User: The target is glutaredoxin: MANPADLKKEPLVQIYSRQNCHLCQEAEGIVREVIKDLAFRLEIIYIDGDQELERLYGEEVPVTLINGAKHDYFRVDKKRFSEAILRQHQ

The starting antibody Fv, numbered sequentially along each chain, is: VH: EVQLVQSGAEVKKPGSSVKVSCKASGGTADISAISWVRQAPGQGLEWMGAIYTVIDMTNYAQKFQGRVTITADESTSTAYMELSSLRSEDTAVYYCARMRIYSAKDAYWGQGTLVTVSS VL: NFMLTQPHSVSESPGKTVTISCTRSSGSIGSDYVQWYQQRPGSAPTTVIYEDSKRPSGVPDRFSGSIDSSSNSASLTISGLKTEDEADYYCQSVDFSSIELIFGGGTKLTVL

Backbone model:
Amino acid sequence: MANPADLKKEPLVQIYSRQNCHLCQEAEGIVREVIKDLAFRLEIIYIDGDQELERLYGEEVPVTLINGAKHDYFRVDKKRFSEAILRQHQ
Amino acid sequence: EVQLVQSGAEVKKPGSSVKVSCKASGGTADISAISWVRQAPGQGLEWMGAIYTVIDMTNYAQKFQGRVTITADESTSTAYMELSSLRSEDTAVYYCARMRIYSAKDAYWGQGTLVTVSS
Amino acid sequence: NFMLTQPHSVSESPGKTVTISCTRSSGSIGSDYVQWYQQRPGSAPTTVIYEDSKRPSGVPDRFSGSIDSSSNSASLTISGLKTEDEADYYCQSVDFSSIELIFGGGTKLTVL
Repeated sequence: MANPADLKKEPLVQIYSRQNCHLCQEAEGIVREVIKDLAFRLEIIYIDGDQELERLYGEEVPVTLINGAKHDYFRVDKKRFSEAILRQHQ
Repeated sequence: EVQLVQSGAEVKKPGSSVKVSCKASGGTADISAISWVRQAPGQGLEWMGAIYTVIDMTNYAQKFQGRVTITADESTSTAYMELSSLRSEDTAVYYCARMRIYSAKDAYWGQGTLVTVSS
Repeated sequence: NFMLTQPHSVSESPGKTVTISCTRSSGSIGSDYVQWYQQRPGSAPTTVIYEDSKRPSGVPDRFSGSIDSSSNSASLTISGLKTEDEADYYCQSVDFSSIELIFGGGTKLTVL
């Protein structure tokens, strides 16, 4: 994981996701659209077959974290997400 | 392969306005994260403002607030910059450039548009 | 907004190394990414360094970027200077308090 200064300059977005998950695909799509205007790192973590991740996130996927903090679950709202990314720099 | 093509040179009178266009073409012709940067003869680059259509945000440099309007038409993949109340010191080459807020990765610039303001 | 100050001009001989500085007036240079652009006469700028030190595809590895916290500056270093490197160079960063792009004043590189 990048040091704290790097996370300010380039936020890390993680989405805990599943294969064949319609809500996950929608959330990922929104996040990928925002990349067109804002730079950030994106990691998609598939929980399929991982018992611990299934226990932690399985009932809430997609779960979106910004710099390790939960931002949203079940969905991503483009406006709230964009504002949250910009707040990482302030 | 993606290009920004700007409208042609213009000669304007003081007190008038100019509207410069910037059309994205080739590859994925998205029109977002477009900055407008001007350069007076023999001078450096000066950022005027930018439009970010995906996140629905338009920002202007303080110096140009109230005189500049930046817009985009997604259906034609074209951004516009309009500068009003022109003065002779507004004579410059005006560039559009695709630049994300955080990074110049994959940034590209239009060819520039000369605007000459003279009486 | 903070300012980015560059030397007005620098010169050096072919084959040698030149460094162009970019000093930030307030706040830390390390808080926000620095980009570098090359502009040849009559042409639009092109990116030579992004995100402090990364090179776009097609930019030779003799171009490098760095950050120096102690002097609160960024630097563009060009080694093995070639006559085609003669151009104006601009640094750029972002002021996130207003989300404005800030350019340095530019440096004319002459290759003698």

Reply: Every structure and change in binding described here is predicted, not measured.

User: Quick question: does VH S32A make the antibody bind the target better?

Reply: Yes, predicted binding goes up. Ser32 hydrogen-bonds to target Asp37, whereas alanine rests against target Lys36. VH Thr53 gains a backbone hydrogen bond to Asp37, and VH Asp30 and Arg100 add packing, so the benefit may come from the surrounding loops settling. This becomes the working design.

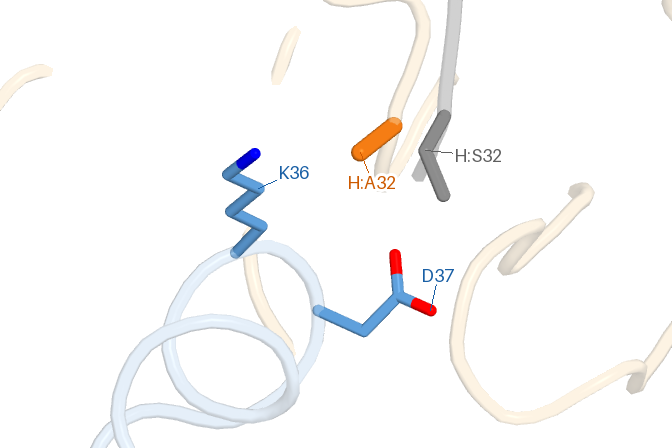
VH S32A beside target Lys36 and Asp37, with the old side chain gray, the new one orange and target residues blue. Dashes in these pictures mark polar contacts in a single prediction; the description keeps to bonds found in a majority of the models.

User: Does VH V54R make it stickier?

Reply: No, it is modelled as about equally sticky. Arginine forms salt bridges with target Glu33 and Asp37 but gives up valine's packing against target Glu33 and Val34. Gains and losses may cancel, and valine stays.

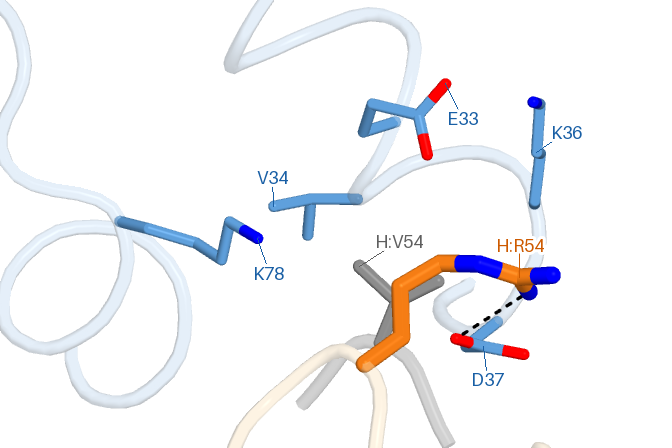
VH V54R among target Glu33, Val34, Lys36, Asp37 and Lys78.

User: Tell me what VH A32W/Y102S with VL G30W does to affinity.

Reply: It raises predicted affinity, giving a new working design. VH Trp32 still lies against target Lys36, and VL Trp30 keeps the backbone bond to target Lys9. VH Ser102 sheds tyrosine's broad contact with target Lys9, Pro11, Ala39, Ile85 and His89. Meanwhile, target Lys8 gains a backbone bond from VL Ser31 and a salt bridge from VL Asp32. That may compensate, but no single swap can be credited.

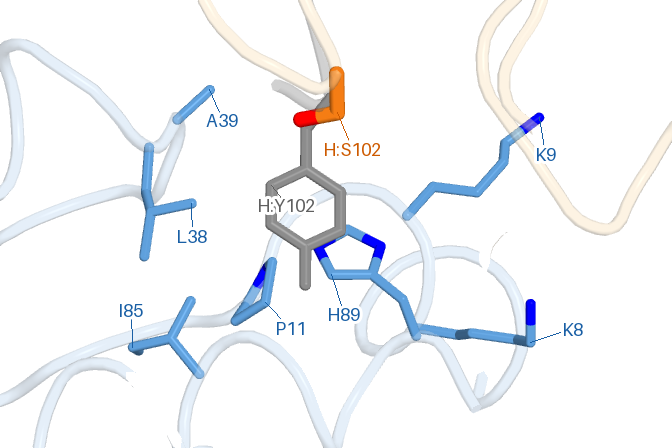
VH Y102S near target Lys9, Pro11, Ala39, Ile85 and His89.

User: Any binding penalty from VH Y52N/V54W with VL D32Q?

Reply: Yes, a large predicted penalty. In the working design, VH Tyr52 leans on target Asp37, VH Val54 fits against the same helix, and VL Asp32 pairs with target Lys8. The variant cannot be placed reliably on the target, so its contacts offer no explanation.

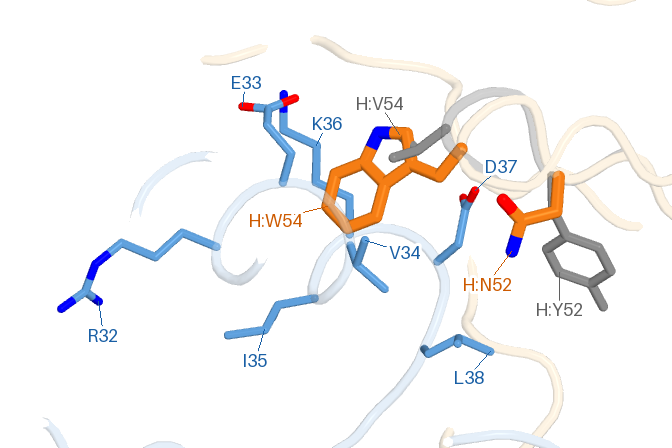
VH Y52N/V54W laid onto the earlier design's pose, beside target Arg32 through Leu38.

User: Does the VH D30S/W32S/S102G variant hold on more tightly?

Reply: Seemingly not; its computed grip stays similar. Ser30 loses the salt bridge to target Lys36, and Gly102 loses faint contact with target Ala39 and His89. Ser32 trades packing on Lys36 for a hydrogen bond to target Asp37. VH Arg98 regains a bond to the Lys36 backbone, perhaps offsetting the losses.

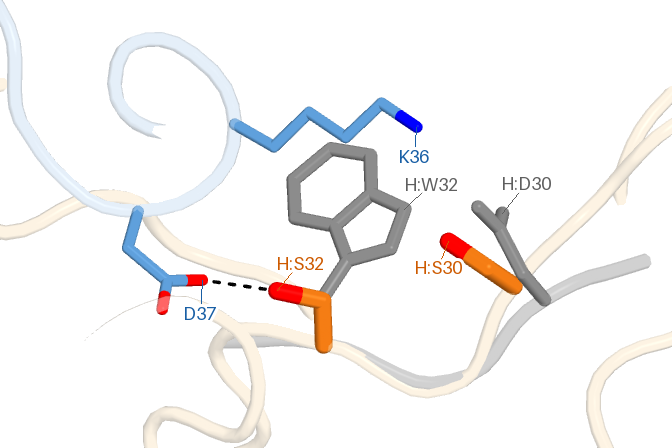
VH D30S/W32S beside target Lys36 and Asp37.

User: Identify the impact of VH I101L/S102G with VL W30G on binding strength.

Reply: Predicted binding strength increases, and all three swaps enter the working design. Like isoleucine, VH Leu101 touches target Leu38 and pairs backbone to backbone with target Asp37, but it extends that pairing to target Ala39. VH Gly102 only grazes the target, much as serine does, and VL Gly30 still bonds to target Lys9. VH Ile55 adds packing against target Val34. Better backbone pairing is a plausible cause, though the swaps are not separated.

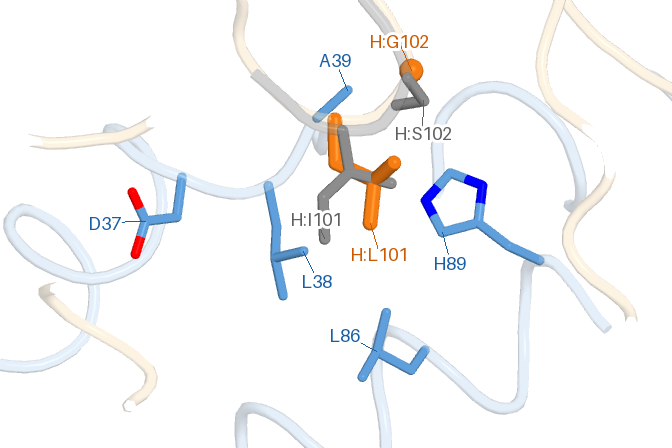
VH I101L/S102G near target Asp37, Leu38, Ala39, Leu86 and His89.

User: Does VH V54L with VL S31T/I99L make it bind better?

Reply: No, predicted binding stays about the same. VH Leu54 keeps valine's contacts except target Val34, VL Thr31 holds target Lys8 as serine does, and VL Leu99 eases away from target Leu86. These conservative swaps appear tolerated.

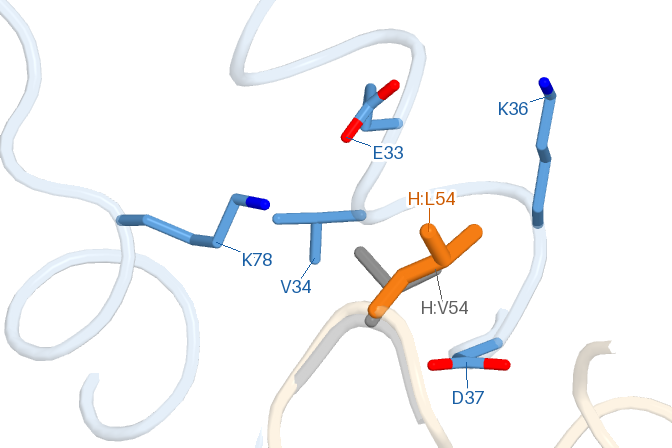
VH V54L among target Glu33, Val34, Lys36, Asp37 and Lys78.

User: Is it stickier with VH D30E/W32Y/M57W?

Reply: No, about equally sticky in the prediction. Glu30 preserves the salt bridge to target Lys36, and Tyr32 replaces tryptophan against that lysine, so the chemistry changes little. Trp57 loses only methionine's glancing contact with target Leu86.

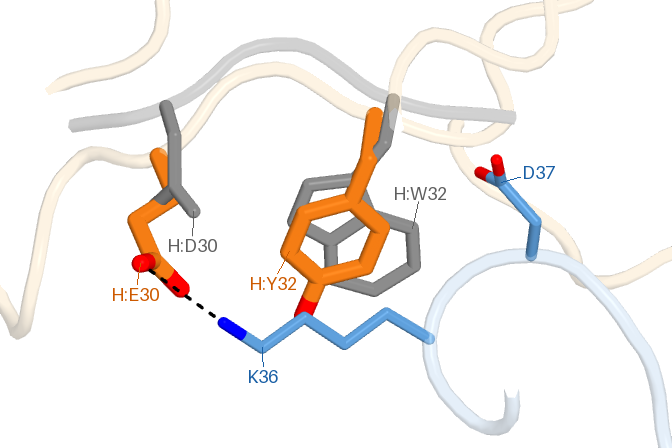
VH D30E/W32Y beside target Lys36 and Asp37.

User: What does VH S103N with VL G30A/D32N do to affinity?

Reply: It leaves expected affinity essentially unchanged. VH Asn103 replaces a faint touch on target Ala39 with a hydrogen bond to target Glu10. That may balance the salt bridge to target Lys8 that VL Asn32 gives up. VL Ala30 keeps the backbone bond to target Lys9.

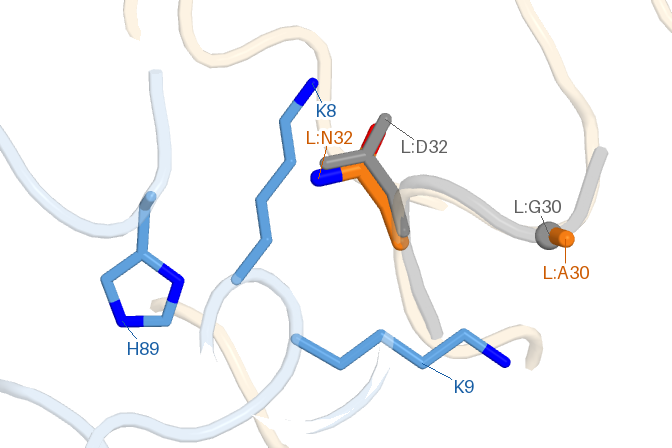
VL G30A/D32N near target Lys8, Lys9 and His89.

User: Is there a penalty for VH Y52D/G102S with VL S31R?

Reply: Yes, a large one is predicted. VH Asp52 puts negative charge where tyrosine meets target Asp37, and VH Ala33 and Thr53 lose their backbone bonds to that residue. VL Arg31 replaces serine's hold on target Lys8 with a nearby positive charge. Either repulsion could be responsible, while VH Ser102 makes little contact.

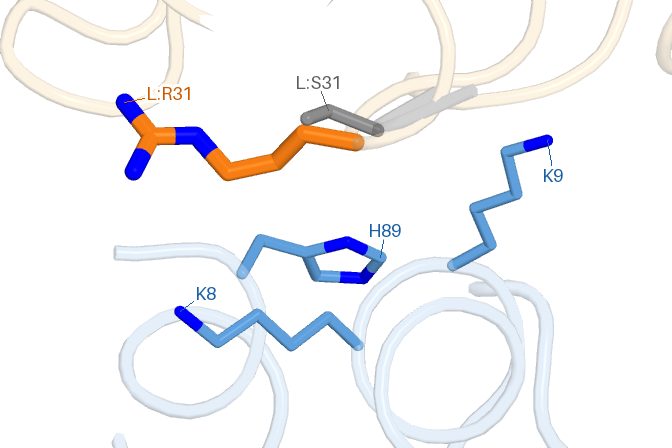
VL S31R near target Lys8, Lys9 and His89.

User: Does the VH W32E/M57W/L101H variant grip more tightly?

Reply: Seemingly not; its modelled grip loosens greatly. Glu32 still meets target Lys36, His101 keeps leucine's backbone pairing, and both His101 and Trp57 press against target Leu86. VL Ser31 lets go of target Lys8, but the contacts hardly explain so large a drop. Polar histidine may suit the hydrophobic patch at target Leu38 and Leu86 poorly.

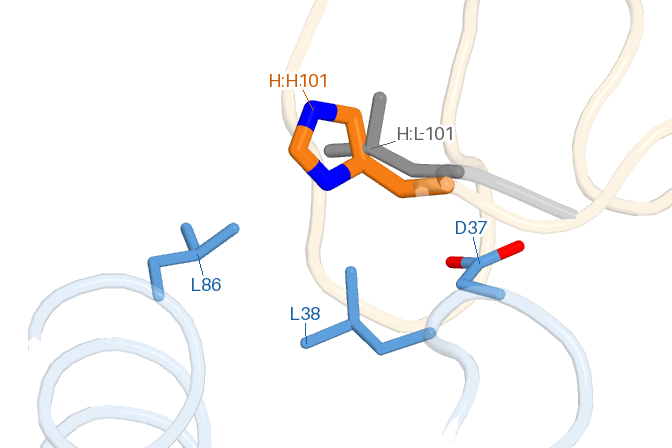
VH L101H beside target Asp37, Leu38 and Leu86.

User: How does VH W32P/T53P with VL S31G affect binding strength?

Reply: Computed binding strength is largely unaffected. VH Pro32 stays against target Lys36, while VH Pro53 loses threonine's backbone bond to target Asp37. VL Gly31 gives up packing on target Lys8 but keeps the backbone bond, which needs no side chain.

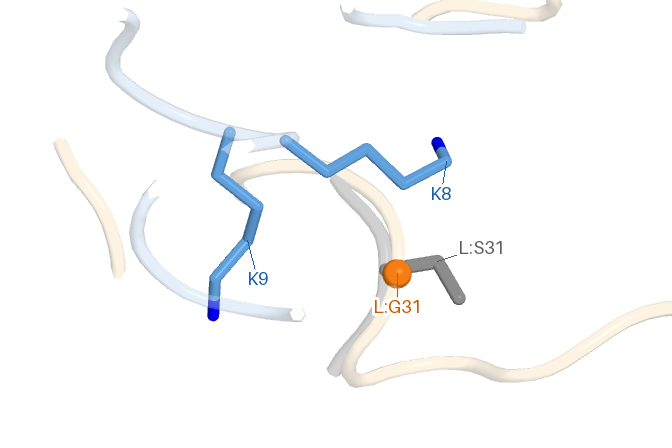
VL S31G beside target Lys8 and Lys9.

User: Does VH Y52D/R100F with VL G30E improve binding?

Reply: No, it is predicted to bind far worse. VH Asp52 again sets a like charge beside target Asp37, and the bonds from VH Ala33 and Thr53 disappear. VH Phe100 makes no lasting contact, whereas arginine bonds to the target Ile35 backbone and lies along Asp37 to Ala39. Both changes probably hurt. VL Glu30 retains the bond to target Lys9.

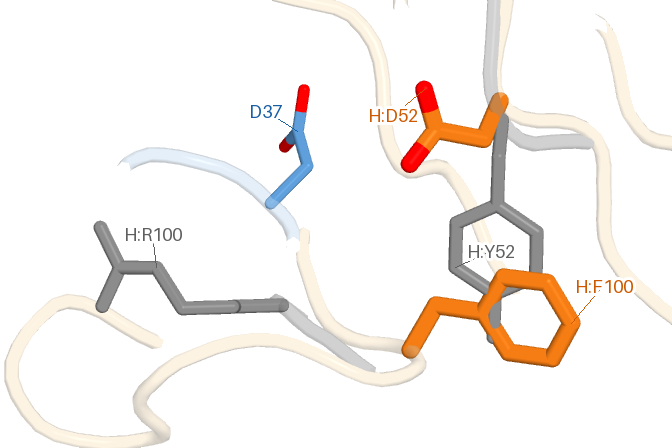
VH Y52D/R100F near target Asp37, with the old binder laid onto the new pose.

User: Does VH W32Q alone make it stickier?

Reply: No, predicted stickiness is about equal. Glutamine lies against target Lys36 as tryptophan does, suggesting that this contact needs no aromatic ring.

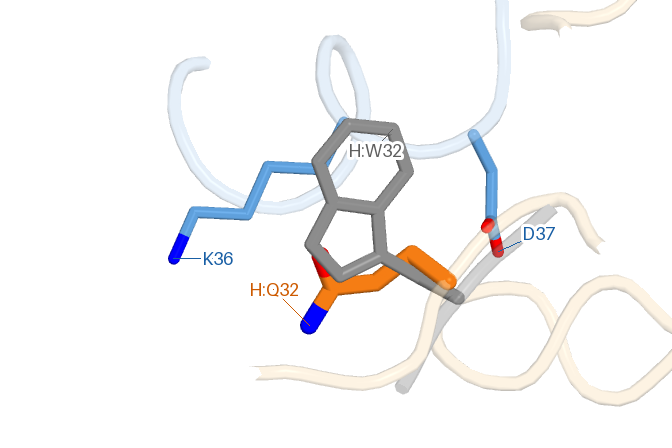
VH W32Q beside target Lys36 and Asp37.

User: Tell me what VH D30S with VL S98K/E100Q does to affinity.

Reply: It leaves modelled affinity about where it is. VH Ser30 merely brushes target Lys36, so aspartate's salt bridge looks dispensable. Neither VL position engages the target steadily, before or after.

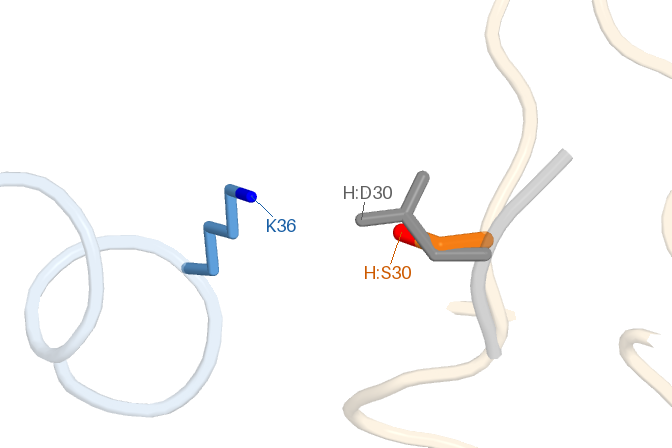
VH D30S beside target Lys36.

User: Any penalty from VH Y52R with VL S31D/F96M?

Reply: Yes, a penalty is predicted. VH Arg52 takes tyrosine's place against target Asp37 without forming a salt bridge. VL Asp31 keeps the backbone bond to target Lys8 but loses the packing. VL Met96 retains phenylalanine's contacts with target His89 and Gln90 and adds packing on the latter. The contacts do not single out a cause.

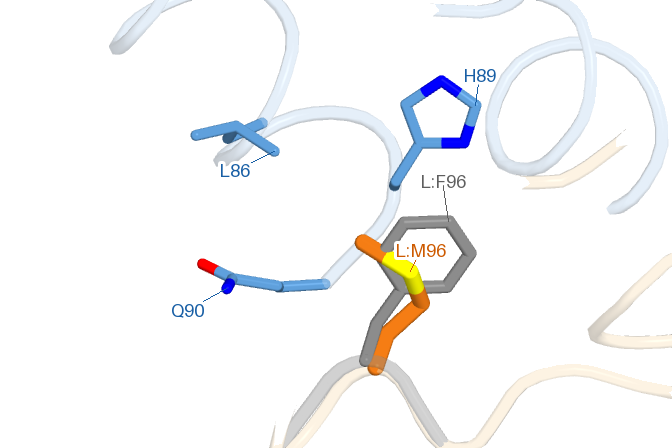
VL F96M near target Leu86, His89 and Gln90.

User: Which design is best overall?

Reply: The working design carrying VH S32W/I101L/Y102G relative to the start, with VL back at its original sequence. It is predicted to bind far better than the start: VH: EVQLVQSGAEVKKPGSSVKVSCKASGGTADIWAISWVRQAPGQGLEWMGAIYTVIDMTNYAQKFQGRVTITADESTSTAYMELSSLRSEDTAVYYCARMRLGSAKDAYWGQGTLVTVSS VL: NFMLTQPHSVSESPGKTVTISCTRSSGSIGSDYVQWYQQRPGSAPTTVIYEDSKRPSGVPDRFSGSIDSSSNSASLTISGLKTEDEADYYCQSVDFSSIELIFGGGTKLTVL

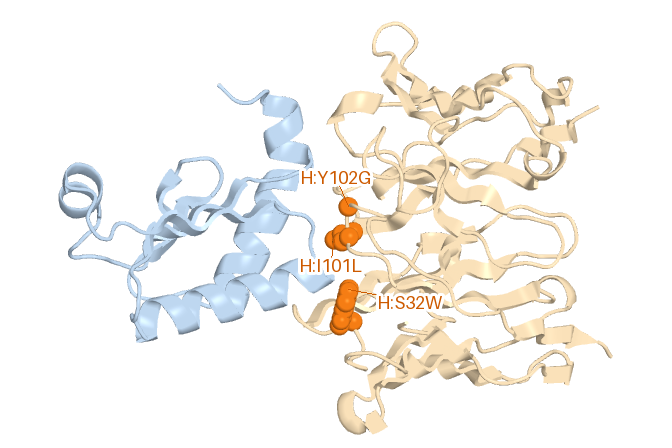
The final complex, with the target pale blue, the binder pale orange and side chains that differ from the start as orange spheres.

User: What does this target want from a binder?

Reply: The predictions favor a close fit around target Lys36 to Ala39, especially Asp37, which takes backbone hydrogen bonds from VH Ala33, Thr53, Val54, Ile55 and Leu101. They favor keeping aliphatic side chains at VH 55 and 101 against target Leu38, arginine at VH 100 and tyrosine at VH 52. Every variant replacing that tyrosine fares worse, though always alongside other swaps.

VH 54 accepts valine, leucine or arginine, and VH 102 can be small. VH 32 accepts varied side chains that reach target Lys36; alanine beats serine there as a lone swap, although serine is tolerated in one combination. On VL, small residues at 31 suit target Lys8, while Tyr33 and Asp52 hold target Lys9 and Phe96 covers target His89.

The predictions argue against an acid at VH 52 facing target Asp37 and, less certainly, against arginine at VL 31 or histidine at VH 101. Extra salt bridges alone bring no clear predicted gain.